Client: My target is a DUF6881 domain-containing protein from Pseudomonadota, possibly just one domain of it, and my binder is a nanobody. What is the site like?

Target sequence: MNFIRVNWKHDLPSEPTTIYSEVDDSGWELRKVEVFANGAMGYASKLKSAGGTGLSKEPLPSLNEIAIDPQFDPVVISPDDFERIWKTAAS

Starting nanobody: QVQLQESGGGLVEAGGSLRLSCLGSGLISDFVSVGWFRQAPGKEREFVASITIENGSTNYADSVKGRFTISRDNAKNTVYLQMSSLKPEDTAVYYCAGNRSSLRYVWGQGTQVTVSS

Predicted structure:
Amino acid sequence: MNFIRVNWKHDLPSEPTTIYSEVDDSGWELRKVEVFANGAMGYASKLKSAGGTGLSKEPLPSLNEIAIDPQFDPVVISPDDFERIWKTAAS
Amino acid sequence: QVQLQESGGGLVEAGGSLRLSCLGSGLISDFVSVGWFRQAPGKEREFVASITIENGSTNYADSVKGRFTISRDNAKNTVYLQMSSLKPEDTAVYYCAGNRSSLRYVWGQGTQVTVSS
Repeated sequence: MNFIRVNWKHDLPSEPTTIYSEVDDSGWELRKVEVFANGAMGYASKLKSAGGTGLSKEPLPSLNEIAIDPQFDPVVISPDDFERIWKTAAS
Repeated sequence: QVQLQESGGGLVEAGGSLRLSCLGSGLISDFVSVGWFRQAPGKEREFVASITIENGSTNYADSVKGRFTISRDNAKNTVYLQMSSLKPEDTAVYYCAGNRSSLRYVWGQGTQVTVSS
């Protein structure tokens, strides 16, 4: 089980600027939070979702693969960091 | 479902120019961004250039700035990489790849570019 944060550098208001994911050992997203430039949030889990956010239909690539494109800045985060943002988004 | 097909690779002399094309089997506008990446023998795949499909914003690796231009033609469903002032170190397989609001890219099969000295 891994928790990641990806900062996504772009100037589109319609796409998230930060993506938080809980990912199982096979690379599948279990929970996700998307944060937009205006502070709006979407979230998704197997049971519920909001804000137009959905879980990946495919396993996520490795952090090294994600980082090949410099518009993405992935980092491993703690479970506690993920839970804080999850509770904020999915209250 | 969407597949990407590169074309335009070949052999060119140093200082020459080449234009690569990336054609999608579905709409390129379904991607948030499309980029070019390259891999030389014995090296890791590296970023070359990308374009944000909605607004045309571009990004380039430092090694190609001023020499390469990425562009899109939505009517032809195609992304281009115009390469100029080519150097032997630009020799690589060039890949087109697209991002659909996910962290996973759709990759083409690659096209060989060889720059002779």

Consultant: The target offers hydrophobic residues on its strands, including Val6, Trp8 and Phe72, and helical Ile66 and Ile68. Its loops add Leu12, Gln71 and acidic groups such as Asp11, Glu15, Glu58 and Asp69. All structures and outcomes here are computational predictions, not measurements. Numbering runs sequentially along each chain, without an antibody scheme, and each variant is compared with the best design so far, called the reference.

Client: What does L103R do in the binder's CDR3?

Consultant: Predicted affinity decreases. Leu103 lies against the target's Val6, Pro61, Ile66 and Phe72. Arginine keeps much of that packing, hydrogen-bonds to target Ser21 and forms a salt bridge with Glu29, but also comes near the target's positive Lys32. Repulsion and the burial of a charge probably outweigh the new bonds.

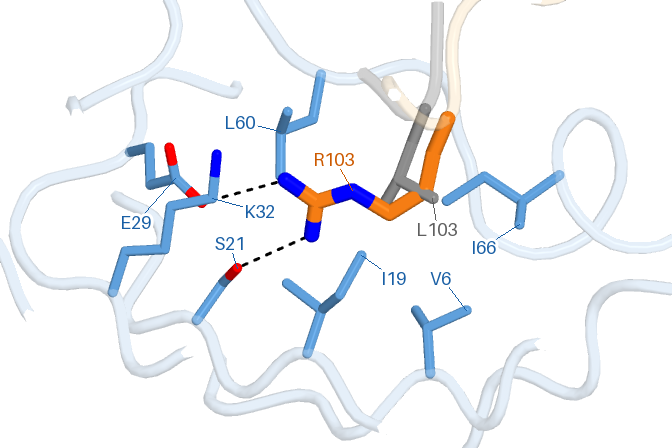
L103R, with the old side chain gray, the new one orange, and target residues including Ser21, Glu29 and Lys32 blue. These views use one predicted model apiece and draw its polar contacts as dashes; the discussion ignores those that don't recur across predictions.

Client: And T52W, in CDR2?

Consultant: This variant is predicted to bind far more weakly. Thr52 rests on target Leu12, while tryptophan also reaches Trp8, His10 and Gln71. Elsewhere, binder Asn55 loses its hydrogen bond to target Asp11, and binder Phe47 leaves target Asp69. The bulky indole may fit only by disturbing its surroundings.

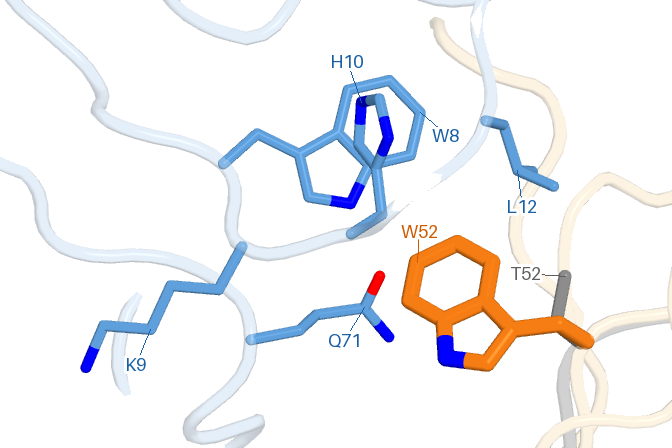
T52W beside target Trp8, His10, Leu12 and Gln71.

Client: How about S33L, in CDR1?

Consultant: Predicted affinity is essentially unchanged, so the starting design remains the reference. Serine's hydrogen bond to target Gln71 gives way to packing against Trp8, Gln71 and Phe72, and binder Ser50 now bonds to that glutamine. Binder Arg104 and Tyr105 lose some packing, so gains and losses plausibly cancel.

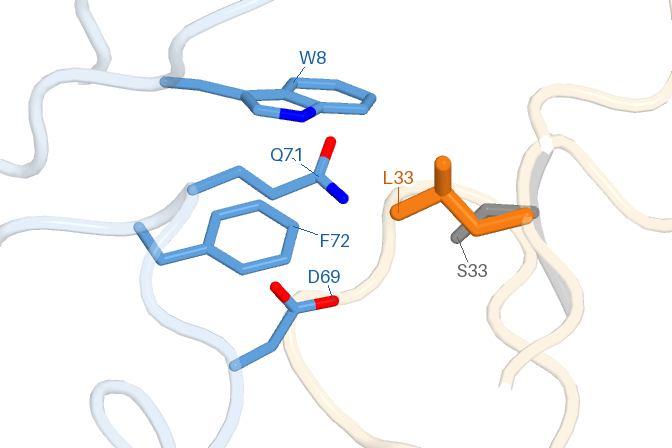
S33L with target Trp8, Asp69, Gln71 and Phe72.

Client: What happens with N55Y, in CDR2?

Consultant: The calculation strongly disfavors it. Asn55 hydrogen-bonds to target Asp11, whereas the tyrosine variant cannot be placed reliably on the target. A large ring may be a poor substitute for the small amide, but there are no dependable new contacts to confirm that.

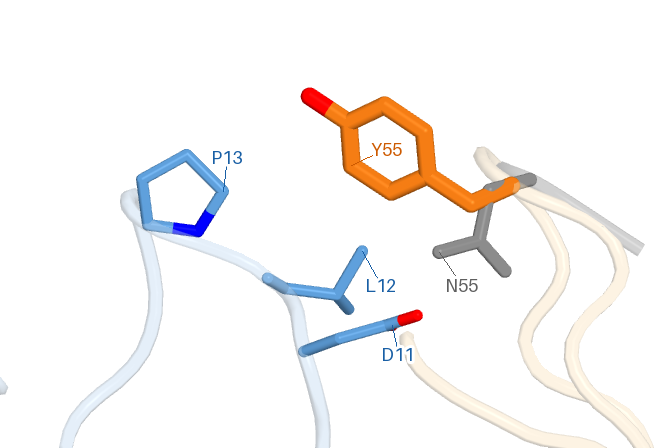
N55Y near target Asp11, Leu12 and Pro13.

Client: What about S33V together with S50D?

Consultant: Predicted affinity falls sharply. Valine cannot make Ser33's side-chain hydrogen bond to target Gln71. Ser50, in CDR2, has no consistent contact, and aspartate there brings negative charge toward an acidic site. Either could matter, but the modelled complex is too uncertain to say.

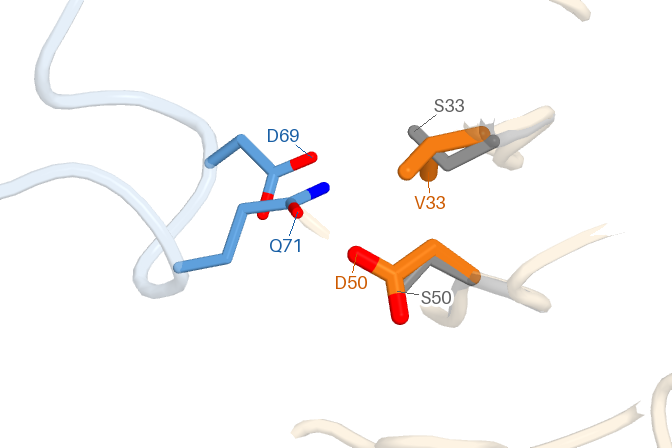
S33V and S50D laid onto the earlier design's pose, with target Asp69 and Gln71.

Client: And V32S with S50V?

Consultant: That pair is predicted to bind much more weakly. Val32, in CDR1, sits against target Trp8 and Glu15, while binder Ser50 has no regular partner. No trustworthy binding arrangement emerges for the variant. Removing nonpolar surface from the tryptophan is a possible cause, though the two changes cannot be separated.

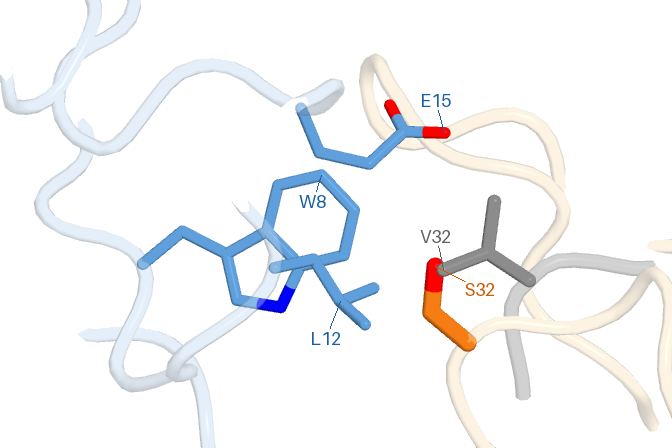
V32S with target Trp8, Leu12 and Glu15.

Client: What does V32L give?

Consultant: A decrease in predicted affinity. Leucine keeps valine's contact with target Glu15 but loses Trp8, and binder Ser101 no longer hydrogen-bonds to Glu15. Both side chains are hydrophobic, which suggests that shape matters: valine branches next to the backbone, leucine one carbon farther out.

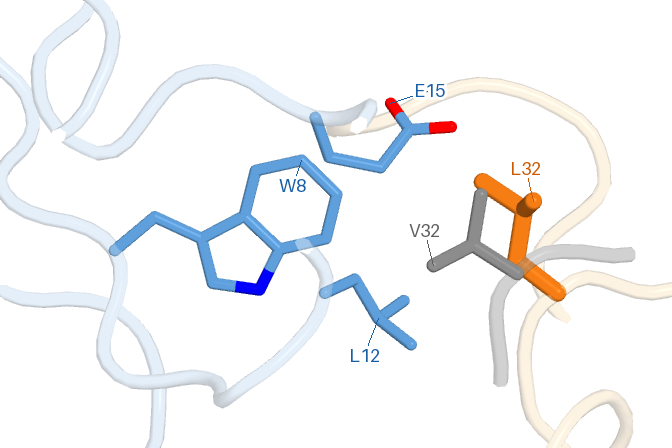
V32L beside target Trp8, Leu12 and Glu15.

Client: How does S57Y, in CDR2, fare?

Consultant: It is heavily disfavored by the calculation. Ser57 only grazes target Asp11, and with tyrosine the binder has no well-defined placement. There may be too little room for a ring, but the contacts do not establish a cause.

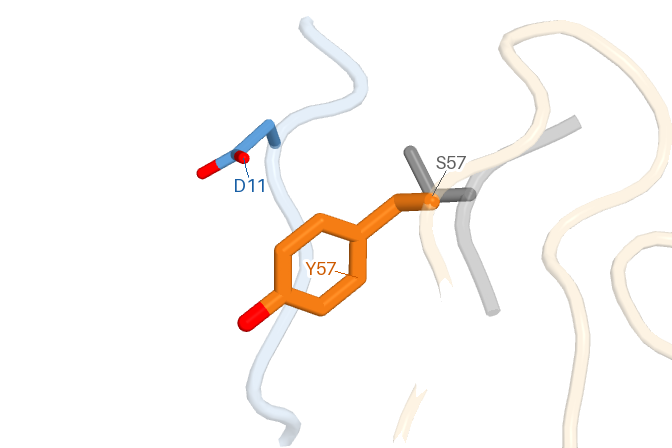
S57Y next to target Asp11.

Client: And S57G at the same position?

Consultant: It is predicted to bind more weakly. Serine's faint contact with target Asp11 disappears, as do binder Asn55's bond to Asp11 and binder Phe47's contact with target Asp69, although binder Asn99 gains target Phe72. Glycine's flexibility may loosen CDR2, so even a peripheral residue could be supporting its neighbors.

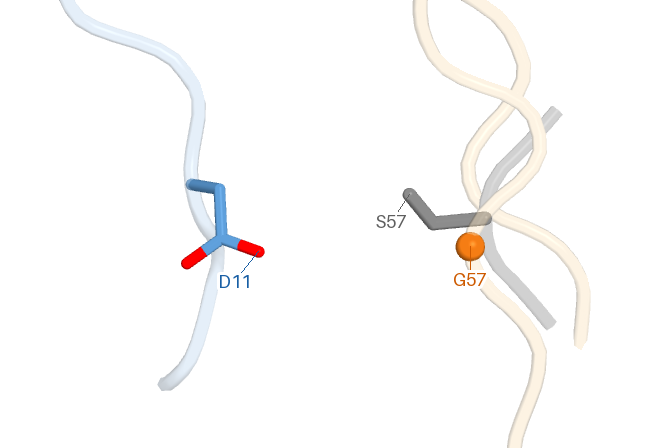
S57G next to target Asp11.

Client: What about V32I combined with N59R?

Consultant: Predicted affinity increases, and this variant becomes the reference. Isoleucine, branched like valine, keeps target Trp8 and Glu15. In CDR2, Asn59 skims target Pro70, while Arg59 skims Gln71. Binder Ser102 gains packing against target Trp8 and binder Leu103 against target Ile19, though binder Phe47 and Ser101 each give something up. The benefit may come partly from CDR3 settling differently, and neither change can take sole credit.

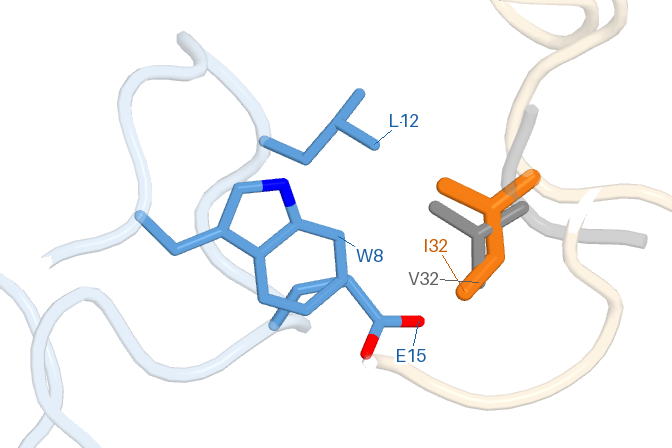
V32I with target Trp8, Leu12 and Glu15.

Client: With Ile32 and Arg59 carried forward, what does R59K do?

Consultant: The calculation disfavors it. Arginine's light touch on target Gln71 becomes an equally light one on Lys9, and binder Leu103 loses target Ile19. Positive charge alone seems insufficient. Arginine's reach or its guanidinium group may matter, but such marginal contacts explain little.

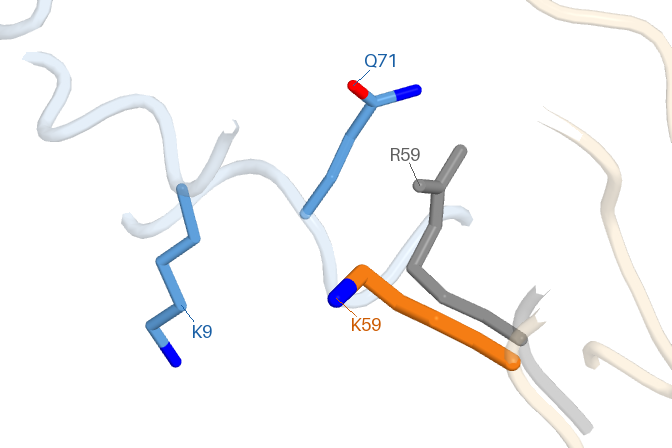
R59K near target Lys9 and Gln71.

Client: And N55T with R59N?

Consultant: Predicted affinity goes down. Threonine merely brushes target Asp11 and Leu12, without Asn55's hydrogen bond to Asp11. Binder position 59 returns from the edge of target Gln71 to that of Pro70, and binder Ser102 loses target Trp8. The missing bond, the missing arginine or both could be responsible.

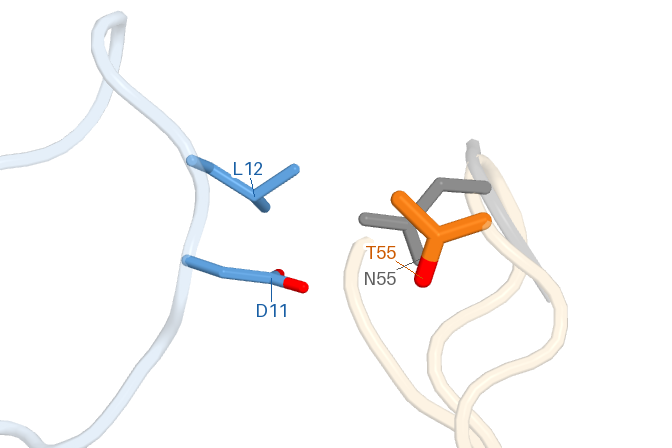
N55T beside target Asp11 and Leu12.

Client: What comes of R59Y plus Y105R?

Consultant: This variant is expected to bind more weakly. Tyr105, in CDR3, hydrogen-bonds to target Asp69 and Gln71 and lies against Asp69 and Phe72. Arg105 instead bonds to the target backbone at Glu65 and Ile66. Tyr59 exchanges a glancing contact with target Gln71 for one with Asp11. Losing Tyr105's combination of ring and hydroxyl is a plausible cost, though it is not isolated here.

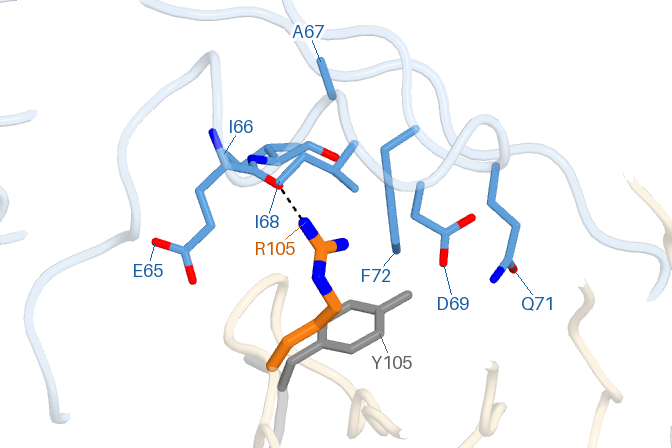
Y105R with target Glu65, Ile66, Asp69, Gln71 and Phe72.

Client: How about I32E with R104Q?

Consultant: Predicted affinity drops steeply. Glu32 still meets target Trp8, but puts a negative charge near Glu15, where isoleucine simply packs. In CDR3, Arg104 forms a salt bridge with target Glu58, bonds to the backbone of Pro59 and leans on Pro61. Glutamine trades these for a hydrogen bond to target Ser56. Both changes appear to worsen the charge match with this acidic surface.

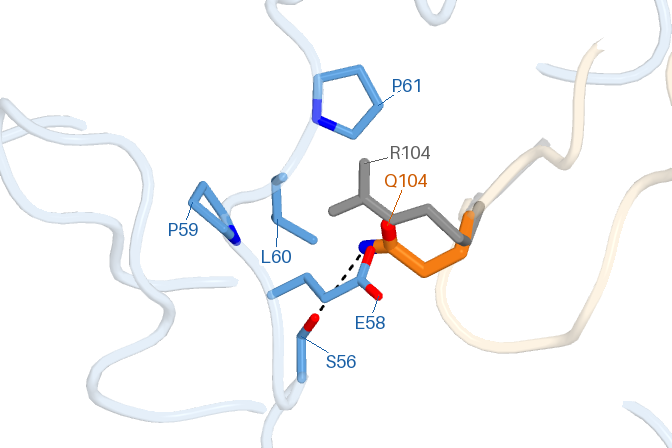
R104Q among target Ser56, Glu58, Pro59 and Pro61.

Client: What does L103Y do?

Consultant: It is predicted to bind more tightly and becomes the reference. Tyrosine retains leucine's contacts with target Val6, Ile19, Ile66 and Phe72 and extends to Leu60 and Pro61. Neighboring binder Arg104 gains hydrogen bonds to target Ser56 and the Glu58 backbone. The ring probably fills this hydrophobic pocket more completely, without the charge that arginine brings to it.

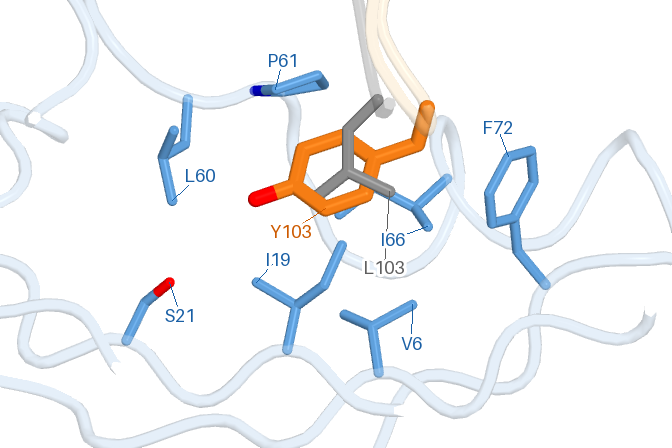
L103Y among target Val6, Ile19, Leu60, Pro61, Ile66 and Phe72.

Client: Keeping Tyr103, what about Y105H?

Consultant: Computed affinity decreases. Like tyrosine, histidine hydrogen-bonds to target Asp69 and contacts Asp69 and Phe72, but the bond to Gln71 is gone. The shorter side chain apparently cannot serve both polar partners.

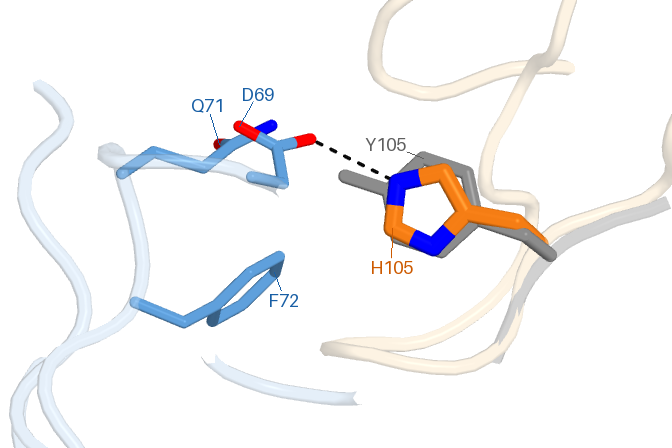
Y105H with target Asp69, Gln71 and Phe72.

Client: And T52F?

Consultant: The calculation favors it, so Phe52 joins the reference. It adds target His10 and Gln71 to threonine's contact with Leu12, and binder Arg59 gains a hydrogen bond to the backbone of target Lys9. Binder Asn55 loses its bond to target Asp11, as it does with T52W, so that loss alone is unlikely to explain the tryptophan result. The smaller ring may fit better, although the two are tested on different references.

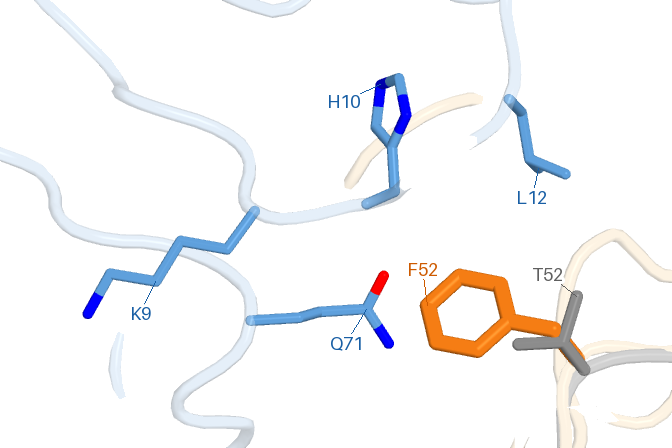
T52F beside target Lys9, His10, Leu12 and Gln71.

Client: What happens with N55I and N99R?

Consultant: The pair is predicted to bind far more weakly. Both asparagines make only slight contact in the reference. Ile55 now packs against target Asp11 and Leu12, while Arg99, in CDR3, bonds to target Gln71 and rests on Phe72. However, binder Ser33 loses its bond to Gln71, and binder Ile32 and Phe47 lose target Glu15 and Asp69, respectively. The new contacts may displace more useful ones, with each change's share unknown.

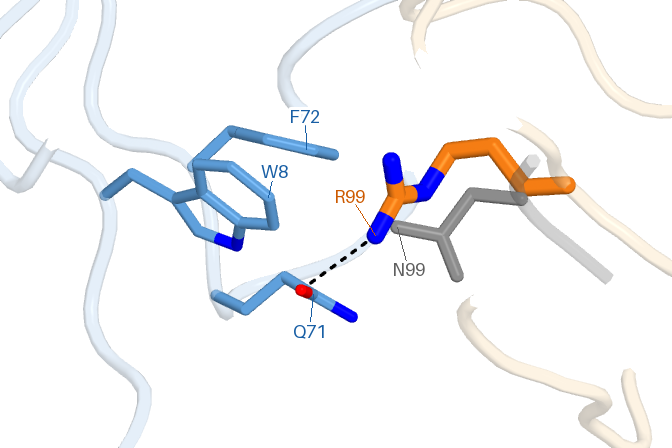
N99R with target Trp8, Gln71 and Phe72.

Client: And R59Y with N99G?

Consultant: Predicted affinity decreases greatly. Tyr59 lacks arginine's bond to the target Lys9 backbone and only brushes His10, Asp11 and Gln71. Gly99 gives up asparagine's faint contacts with target Trp8, Gln71 and Phe72. Binder Ser33 again loses its bond to Gln71, and new hydrogen bonds from binder Glu54 and Asn55 do not appear to compensate. A lost anchor or a floppier CDR3 could contribute.

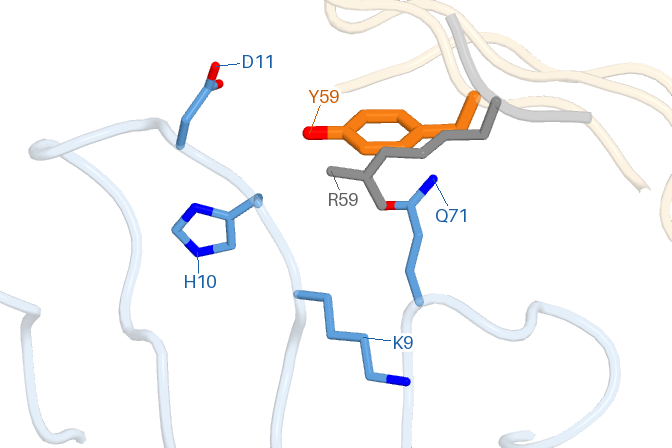
R59Y near target Lys9, His10, Asp11 and Gln71.

Client: Which design comes out best overall?

Consultant: The one carrying V32I, T52F, N59R and L103Y. It is predicted to bind far more tightly than the starting nanobody, and its interface is modelled with confidence.

Final sequence: QVQLQESGGGLVEAGGSLRLSCLGSGLISDFISVGWFRQAPGKEREFVASIFIENGSTRYADSVKGRFTISRDNAKNTVYLQMSSLKPEDTAVYYCAGNRSSYRYVWGQGTQVTVSS

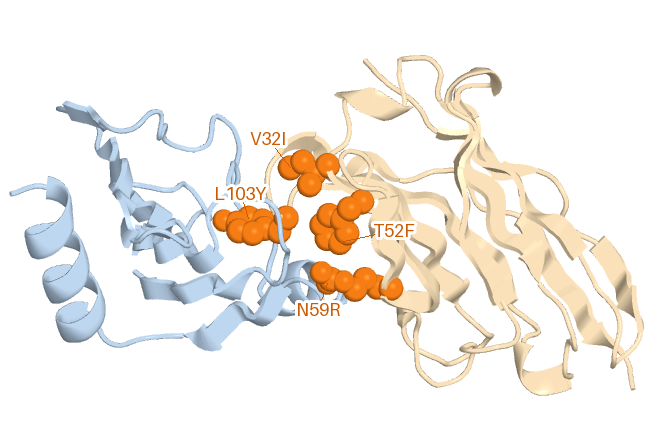
The whole final complex, with the target pale blue, the binder pale orange and the side chains that differ from the start as orange spheres.

Client: So what does this target want from a binder?

Consultant: In CDR3, the predictions favor a large, uncharged ring at binder position 103, with tyrosine filling the pocket of target Val6, Leu60, Pro61, Ile66 and Phe72. They favor arginine at 104 to pair with target Glu58, and tyrosine at 105 to cover target Phe72 while bonding to Asp69 and Gln71.

In the other binder loops, they favor a hydrophobic residue branched near the backbone at 32, against target Trp8, and phenylalanine at 52, against target His10 and Leu12. Arginine is preferred to lysine at 59. Binder Ser33 bonds to target Gln71, though leucine does about as well in the starting design. Framework Phe37 and Phe47 cover the target from Ile68 to Pro70, but no variant tests them.

The calculations argue against arginine at 103, histidine at 105, leucine at 32, tryptophan at 52, tyrosine at 55 or 57, and glycine at 57. Acidic residues at 32 or 50 and replacements for Asn99 also look unfavorable, though only paired changes support that. Overall, the predictions favor side chains that match the local shape and charge, and extra contacts alone do not ensure higher predicted affinity.